User: What surface does this binder cover on its target, a bacterial MerR-type helix-turn-helix protein?

Target: MQIGELARTTSTKVETIRFYEKIGLLPEPGRTAGNYRDYGAAHLARLSFIRRARDLGFTLDQVRELLALSDDRTRSCSAVDSVARAHLAQIDQKIADLRALRRELDEVIGQCSQGAISDCRIIEALGPSSHARH

Starting binder, a 75-residue minibinder: QDKEEIADFFFELLDEMLDGGRSDDDIEELLDLLLEAGIDEADILRAAARRFPRDGPKARRIFRLLDRVFARFRQ

Here is the predicted structure of the unmutated complex.
């Protein structure tokens, strides 16, 4: 598939795809006879993973490390295990944070039944965490 | 890969986005990505100046957006 279809399918900007190629996060594609980029199923799967991880708040460095676990078969089992456990702990923490946010939204939505949406606590609950920004 | 080369490549992409009428939010998102990739502010500013060396609408827009992104990143 060409870059436009890959971008639409993954909801990822063409410029972001080209940047990921430049920094080595996504491998360079093959070329068609007309010299257009030709992306395969492996590119689609890898970019879909990158998109999901980024949506969950993983940094580019964290995504690179996660992808390296599947790319590098020469690493020892103990080294892979240590890295994988660290990322699993991060994933568990993100799950807990999302569950807490979901609970806060449920509570605020229940309170918004009174129709005062303009001062809705959803805005306060989702507002900038100026003291906890990452 | 050379961080200067990456930054230069990025501003080629960004110049294309400006020609394509992309929003400030779209441009800021990519600028955020450049910083997250570990390119420091000095290298970013030098690459921007190389791509947009003359004062003009594109240059003023890009440097305004860089100011926003740098401020956000420093927090």

Expert: It covers a mostly helical patch where the target's Phe19, Tyr20, Ile23 and Leu60 offer hydrophobic surface, bordered by the charged Lys13, Glu15, Arg18, Lys22 and Arg54. The binder meets it with its first two helices and the loop between them. All structures and effects on binding here are computed, not measured.

User: The first trial mutates the binder's Ile6 to Tyr and Glu16 to Gln. Is affinity expected to increase?

Expert: No, a large decrease is expected. In the first helix, Ile6 rests on the target's Phe19 and Ile23, and Glu16 forms a salt bridge with its Arg18. The variant has no reliable pose. Tyrosine may be too bulky, and glutamine lacks the charge, but their effects cannot be separated.

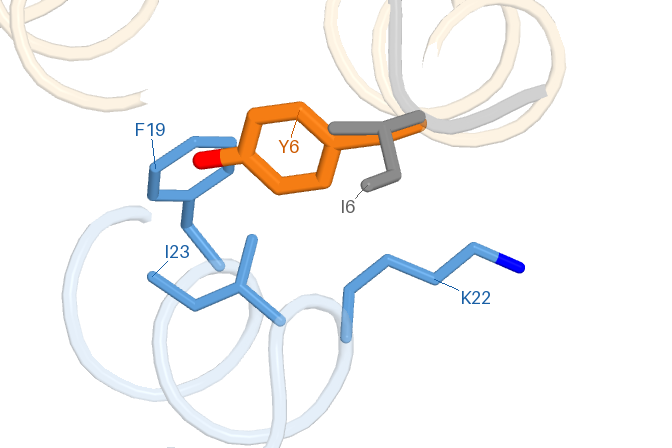
Ile6 to Tyr on the earlier pose near Phe19, Lys22 and Ile23, with the old side chain gray, the new one orange and target residues blue. Throughout, dashed lines are the polar contacts of just the one model drawn; the text follows the consensus of the predictions, so the two can differ.

User: Does Glu29 to Trp make the binder stickier?

Expert: No, it is predicted to be much less sticky. Glu29, in the second helix, pairs with the target's Lys13. Tryptophan cannot, and no convincing complex emerges. This spot may prefer an acidic side chain.

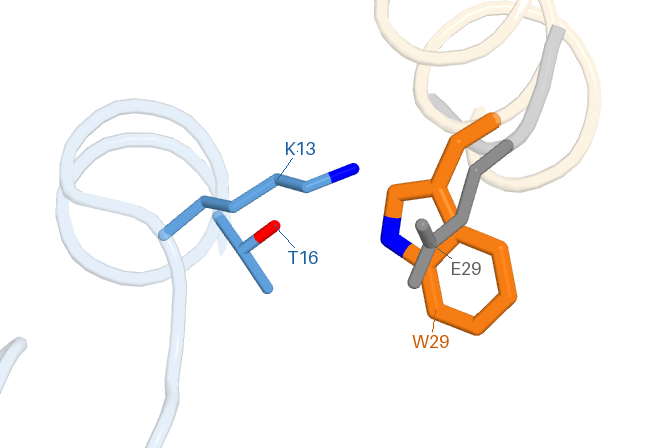
Glu29 to Trp beside the target's Lys13 and Thr16.

User: Do Glu5 to Pro and Glu16 to Pro weaken or strengthen the grip?

Expert: They weaken the predicted grip greatly, leaving the pose uncertain. These glutamates form salt bridges with the target's Lys22 and Arg18, respectively. Proline removes the charges and, lacking a backbone amide hydrogen, may also disrupt the first helix.

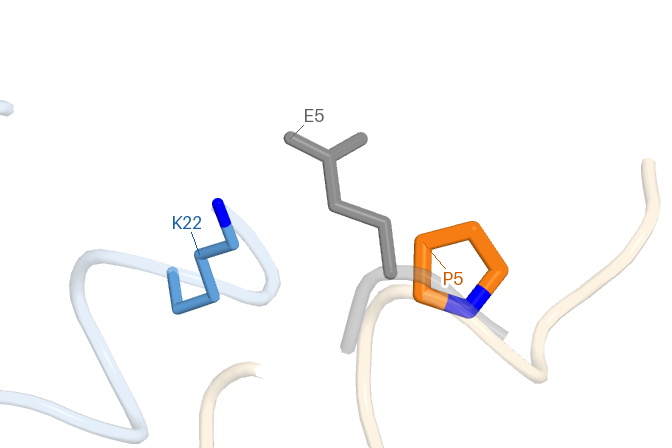
Glu5 to Pro, overlaid on the earlier pose near the target's Lys22.

User: Should Phe9 to Glu with Glu16 to Arg raise affinity?

Expert: No, a steep fall is expected, with no dependable pose. Phe9 lies against the target's Arg18 and Lys22, whose long carbon stems suit an aromatic ring. The pair removes that ring and puts a positive charge where Glu16 attracts Arg18. Either could be costly.

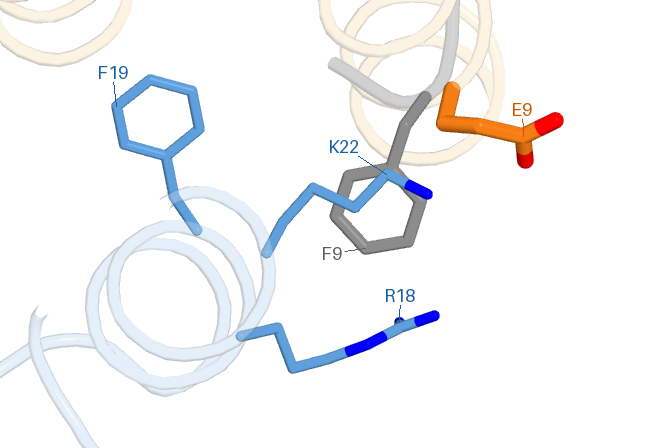
Phe9 to Glu on the earlier pose, with the target's Arg18, Phe19 and Lys22.

User: Is the binder stickier with Asp26 to Asn and Glu29 to His?

Expert: No, far less sticky in the prediction. Both original residues form salt bridges from the second helix to the target's Lys13. Neutralizing them together plausibly removes an anchor, and the binder finds no clear placement.

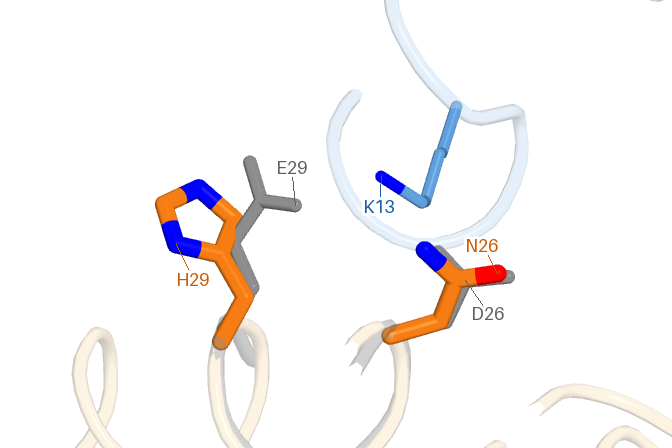
Asp26 to Asn and Glu29 to His, overlaid on the earlier pose around the target's Lys13.

User: What do Arg22 to Asp and Ala37 to Arg do to the grip?

Expert: They weaken the modelled grip severely, and no trustworthy pose remains. The binder's Arg22, in the loop, pairs with the target's Glu15 while lying near its like-charged Lys13. Ala37 sits against the target's Phe19, where a long, charged arginine may not fit, though this trial cannot assign blame.

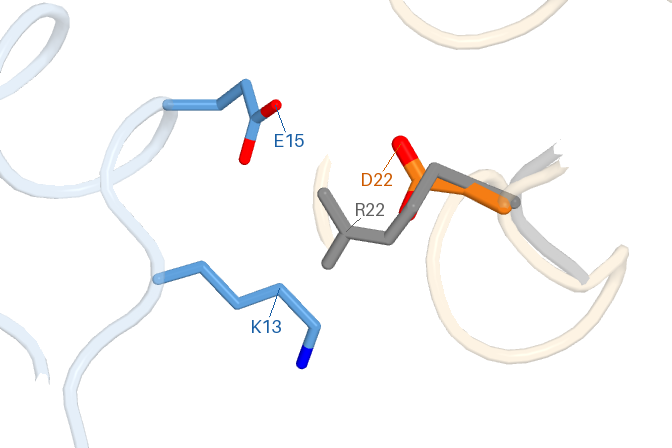
Arg22 to Asp on the earlier pose, near the target's Lys13 and Glu15.

User: Is an increase in affinity expected from Ile6 to Leu with Arg22 to Asp?

Expert: No, little change is expected, so the start remains the working design. Leu6 keeps isoleucine's contacts with the target's Phe19 and Ile23 and adds Lys22. Asp22 pairs with Lys13 but lies near the like-charged Glu15, trading one attraction and repulsion for another. The binder's Glu29 loses its salt bridge, and Glu5 its packing on Lys22. Since Asp22 is tolerated here, Ala37 to Arg is the likelier cause of the previous loss.

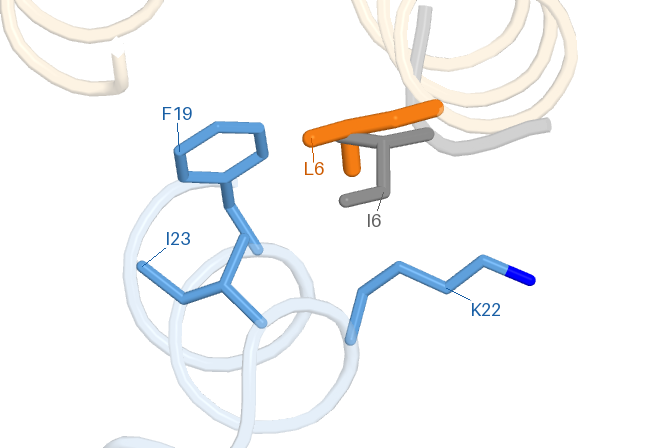
Ile6 to Leu beside the target's Phe19, Lys22 and Ile23.

User: Do Asp26 to Glu and Leu33 to Ala make it stickier?

Expert: No, the model makes it much less sticky, without a settled pose. Leu33 nestles among the target's Phe19, Tyr20 and Leu60, a space alanine would leave largely empty. Glu26 retains the charge that pairs with Lys13, so the lost leucine is the stronger suspect, although the extra length at 26 could matter.

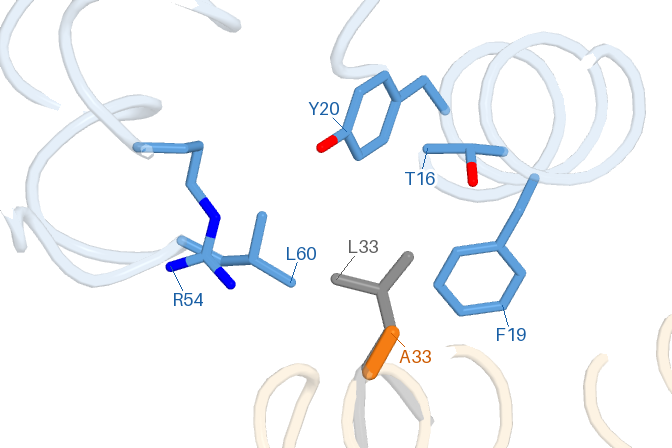
Leu33 to Ala on the earlier pose, among the target's Thr16, Phe19, Tyr20, Arg54 and Leu60.

User: Do Gln1 to Asn and Glu29 to Thr strengthen or weaken the grip?

Expert: They weaken it sharply in the prediction, and the pose is unresolved. Gln1 has no steady contact with the target, which points toward Glu29, the partner of Lys13. Replacements of very different sizes have now fared poorly there, suggesting that charge matters, even though the Leu6 and Asp22 variant manages without that particular salt bridge.

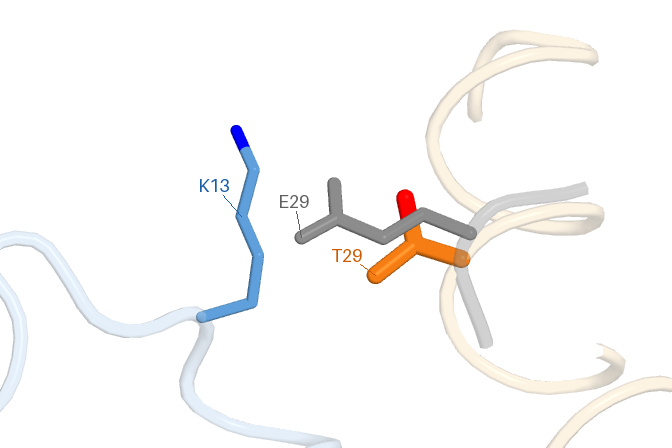
Glu29 to Thr near the target's Lys13.

User: Is Leu30 to Met expected to raise affinity?

Expert: Yes, an increase is expected, and this becomes the working design. From the second helix, Leu30 touches the target's Glu15. Methionine keeps that contact and also reaches Thr16, so its longer, flexible side chain probably fits this surface more closely.

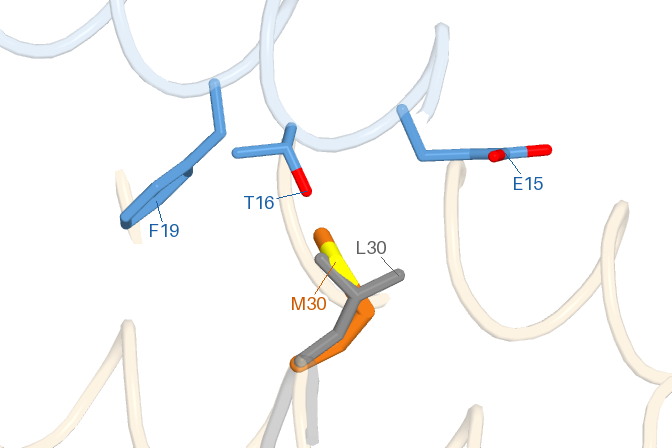
Leu30 to Met beside the target's Glu15, Thr16 and Phe19.

User: With Met30 in place, does Arg22 to Asp alone make it stickier?

Expert: No, it is predicted to be about equally sticky, and Arg22 stays. Aspartate gives up the salt bridge to the target's Glu15 and forms one with Lys13, while the binder's Glu29 loses its own link to that lysine. Between oppositely charged target residues, this loop position appears to accept either charge.

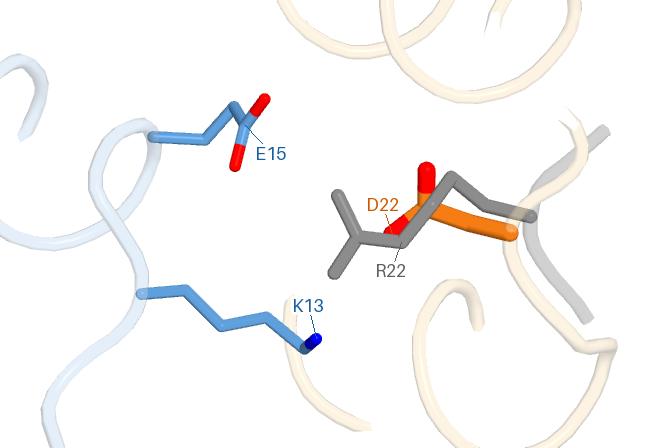
Arg22 to Asp near the target's Lys13 and Glu15.

User: How does Glu4 to Ala affect the grip?

Expert: The computed grip is essentially unchanged, and the mutation is not kept. Neither side chain makes steady contact with the target from this spot in the first helix, so there is presumably little to gain or lose.

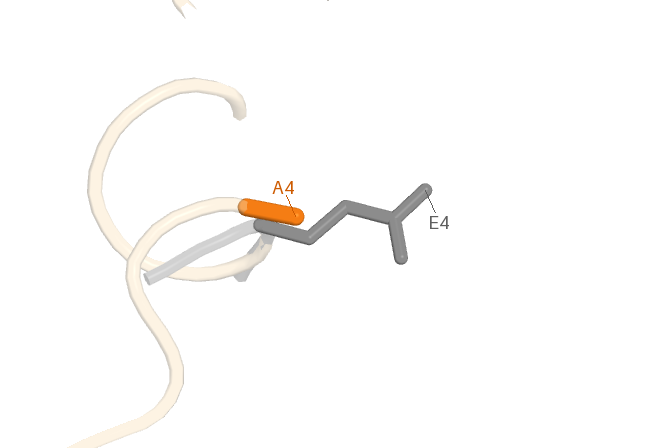
Glu4 to Ala, with no target residue close enough to draw.

User: Should affinity rise with Gly20 to Lys and Leu34 to Gly?

Expert: Yes, a rise is expected, and both join the working design. Gly20 has no steady target contact, whereas Lys20 reaches from the end of the first helix to form a salt bridge with the target's Glu15. Gly34 only grazes Phe19, where leucine sat firmly, but the binder's Met30 and Ile39 now settle against that ring. Meanwhile, Ile6 leaves Ile23, Asp26 stops packing on Lys13, and Glu29 loses its salt bridge. The new charge pair, the repacking or both could explain the gain.

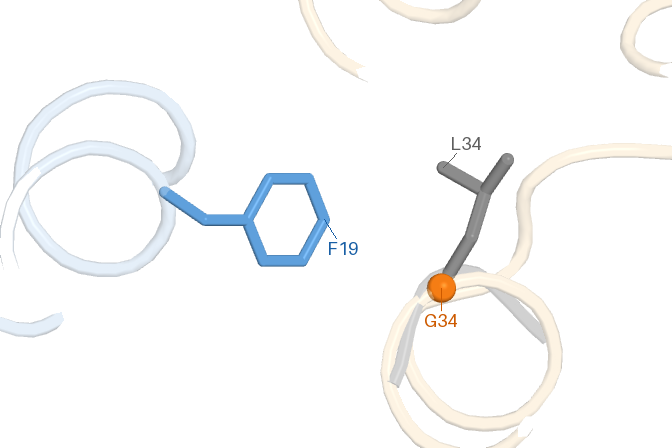
Leu34 to Gly beside the target's Phe19.

User: Do Leu13 to Trp and Asp26 to Ala make the binder stickier?

Expert: No, it is modelled as far less sticky, with no credible pose. The binder's Leu13 fits against the target's Glu15, Arg18 and Phe19, where tryptophan may be too large. Alanine at 26 also removes the remaining salt bridge to the target's Lys13. Either or both could be responsible.

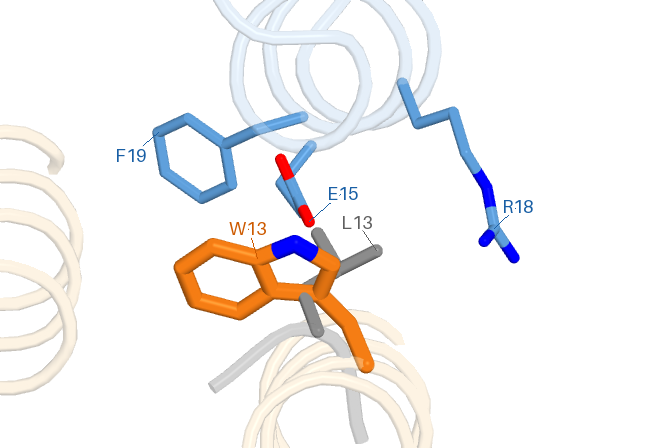
Leu13 to Trp near the target's Glu15, Arg18 and Phe19.

User: Do Ile6 to Leu and Phe11 to Met loosen or tighten the grip?

Expert: They tighten the predicted grip, and both are carried forward. Ile6 now only brushes the target's Lys22, while Leu6 lightly touches Phe19, Lys22 and Ile23. The binder's Asp26 also regains its packing on Lys13. Position 11 has no steady target contact with either side chain. These small shifts do not clearly explain the gain, and neither mutation can take sole credit.

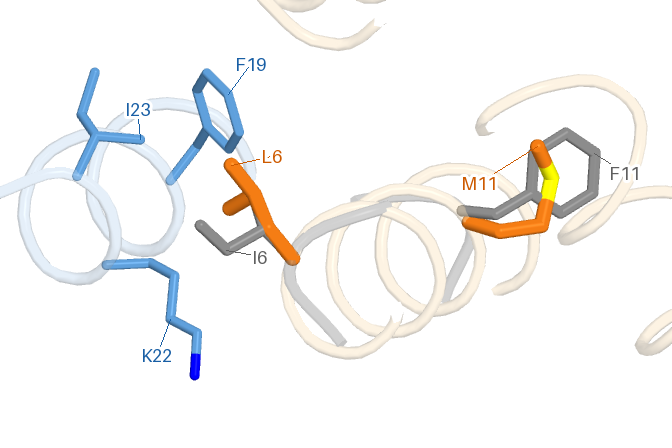
Ile6 to Leu and Phe11 to Met, with the target's Phe19, Lys22 and Ile23.

User: Are Phe10 to Val and Asp40 to Ser expected to increase affinity?

Expert: No, about the same affinity is expected, so neither is kept. Valine still contacts the target's Phe19, and loop position 40 makes no steady contact either way. The binder's Leu6 settles onto Phe19 as Ile39 leaves it, and Met30 shifts from Thr16 to Glu15. Its Glu12 gains a salt bridge with Arg18, and Glu16 no longer sits near the like-charged Glu15. These exchanges seem to balance.

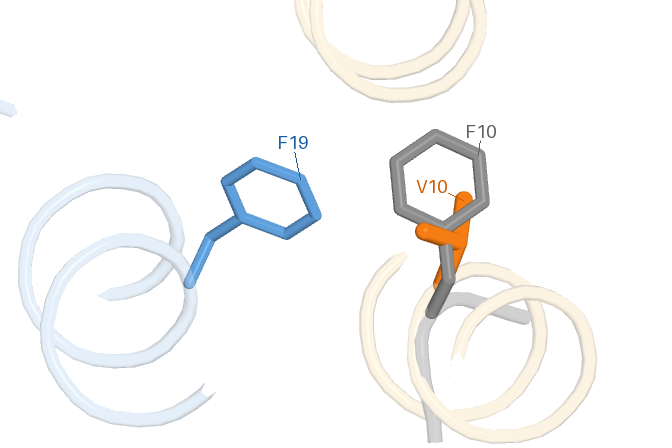
Phe10 to Val beside the target's Phe19.

User: Which design is best overall?

Expert: The one carrying Ile6 to Leu, Phe11 to Met, Gly20 to Lys, Leu30 to Met and Leu34 to Gly. It is predicted to bind far better than the start, with a confidently modelled interface.

Final binder: QDKEELADFFMELLDEMLDKGRSDDDIEEMLDLGLEAGIDEADILRAAARRFPRDGPKARRIFRLLDRVFARFRQ

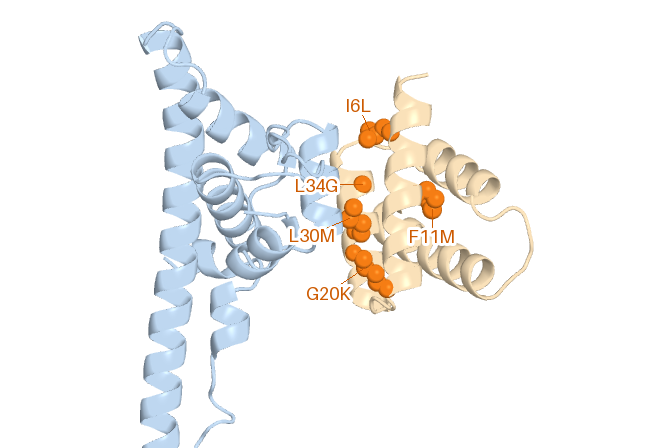
The whole final complex, with the target pale blue, the binder pale orange and side chains that differ from the start as orange spheres.

User: What does this target want from a binder?

Expert: The predictions favor hydrophobic side chains around the target's Phe19, supplied by binder positions 10, 13, 30, 33, 37 and 39. Leu33 also reaches Tyr20 and Leu60, and methionine at 30 is the one improvement isolated on its own. Position 10 tolerates valine as well as phenylalanine. Alongside, Phe9 covers Arg18 and Lys22, and Met17 rests on Glu15.

Around that core, they favor complementary charges: binder Glu5 for the target's Lys22, Glu16 for Arg18, Asp26 for Lys13, and Glu36 for Arg54 and a hydrogen bond to the backbone of Leu60. Lys20 and Arg22 face Glu15, although position 22 also accepts aspartate. Glu29 is worth keeping, since every variant replacing it fares much worse, even though the final contacts do not show why.

They argue against large side chains at 6, 13 and 37, shrinking Leu33, replacing Phe9 with an acid, putting proline in the first helix and removing the acids that face Lys13 and Arg18. Most of these warnings come from paired mutations, so the share of each remains an inference.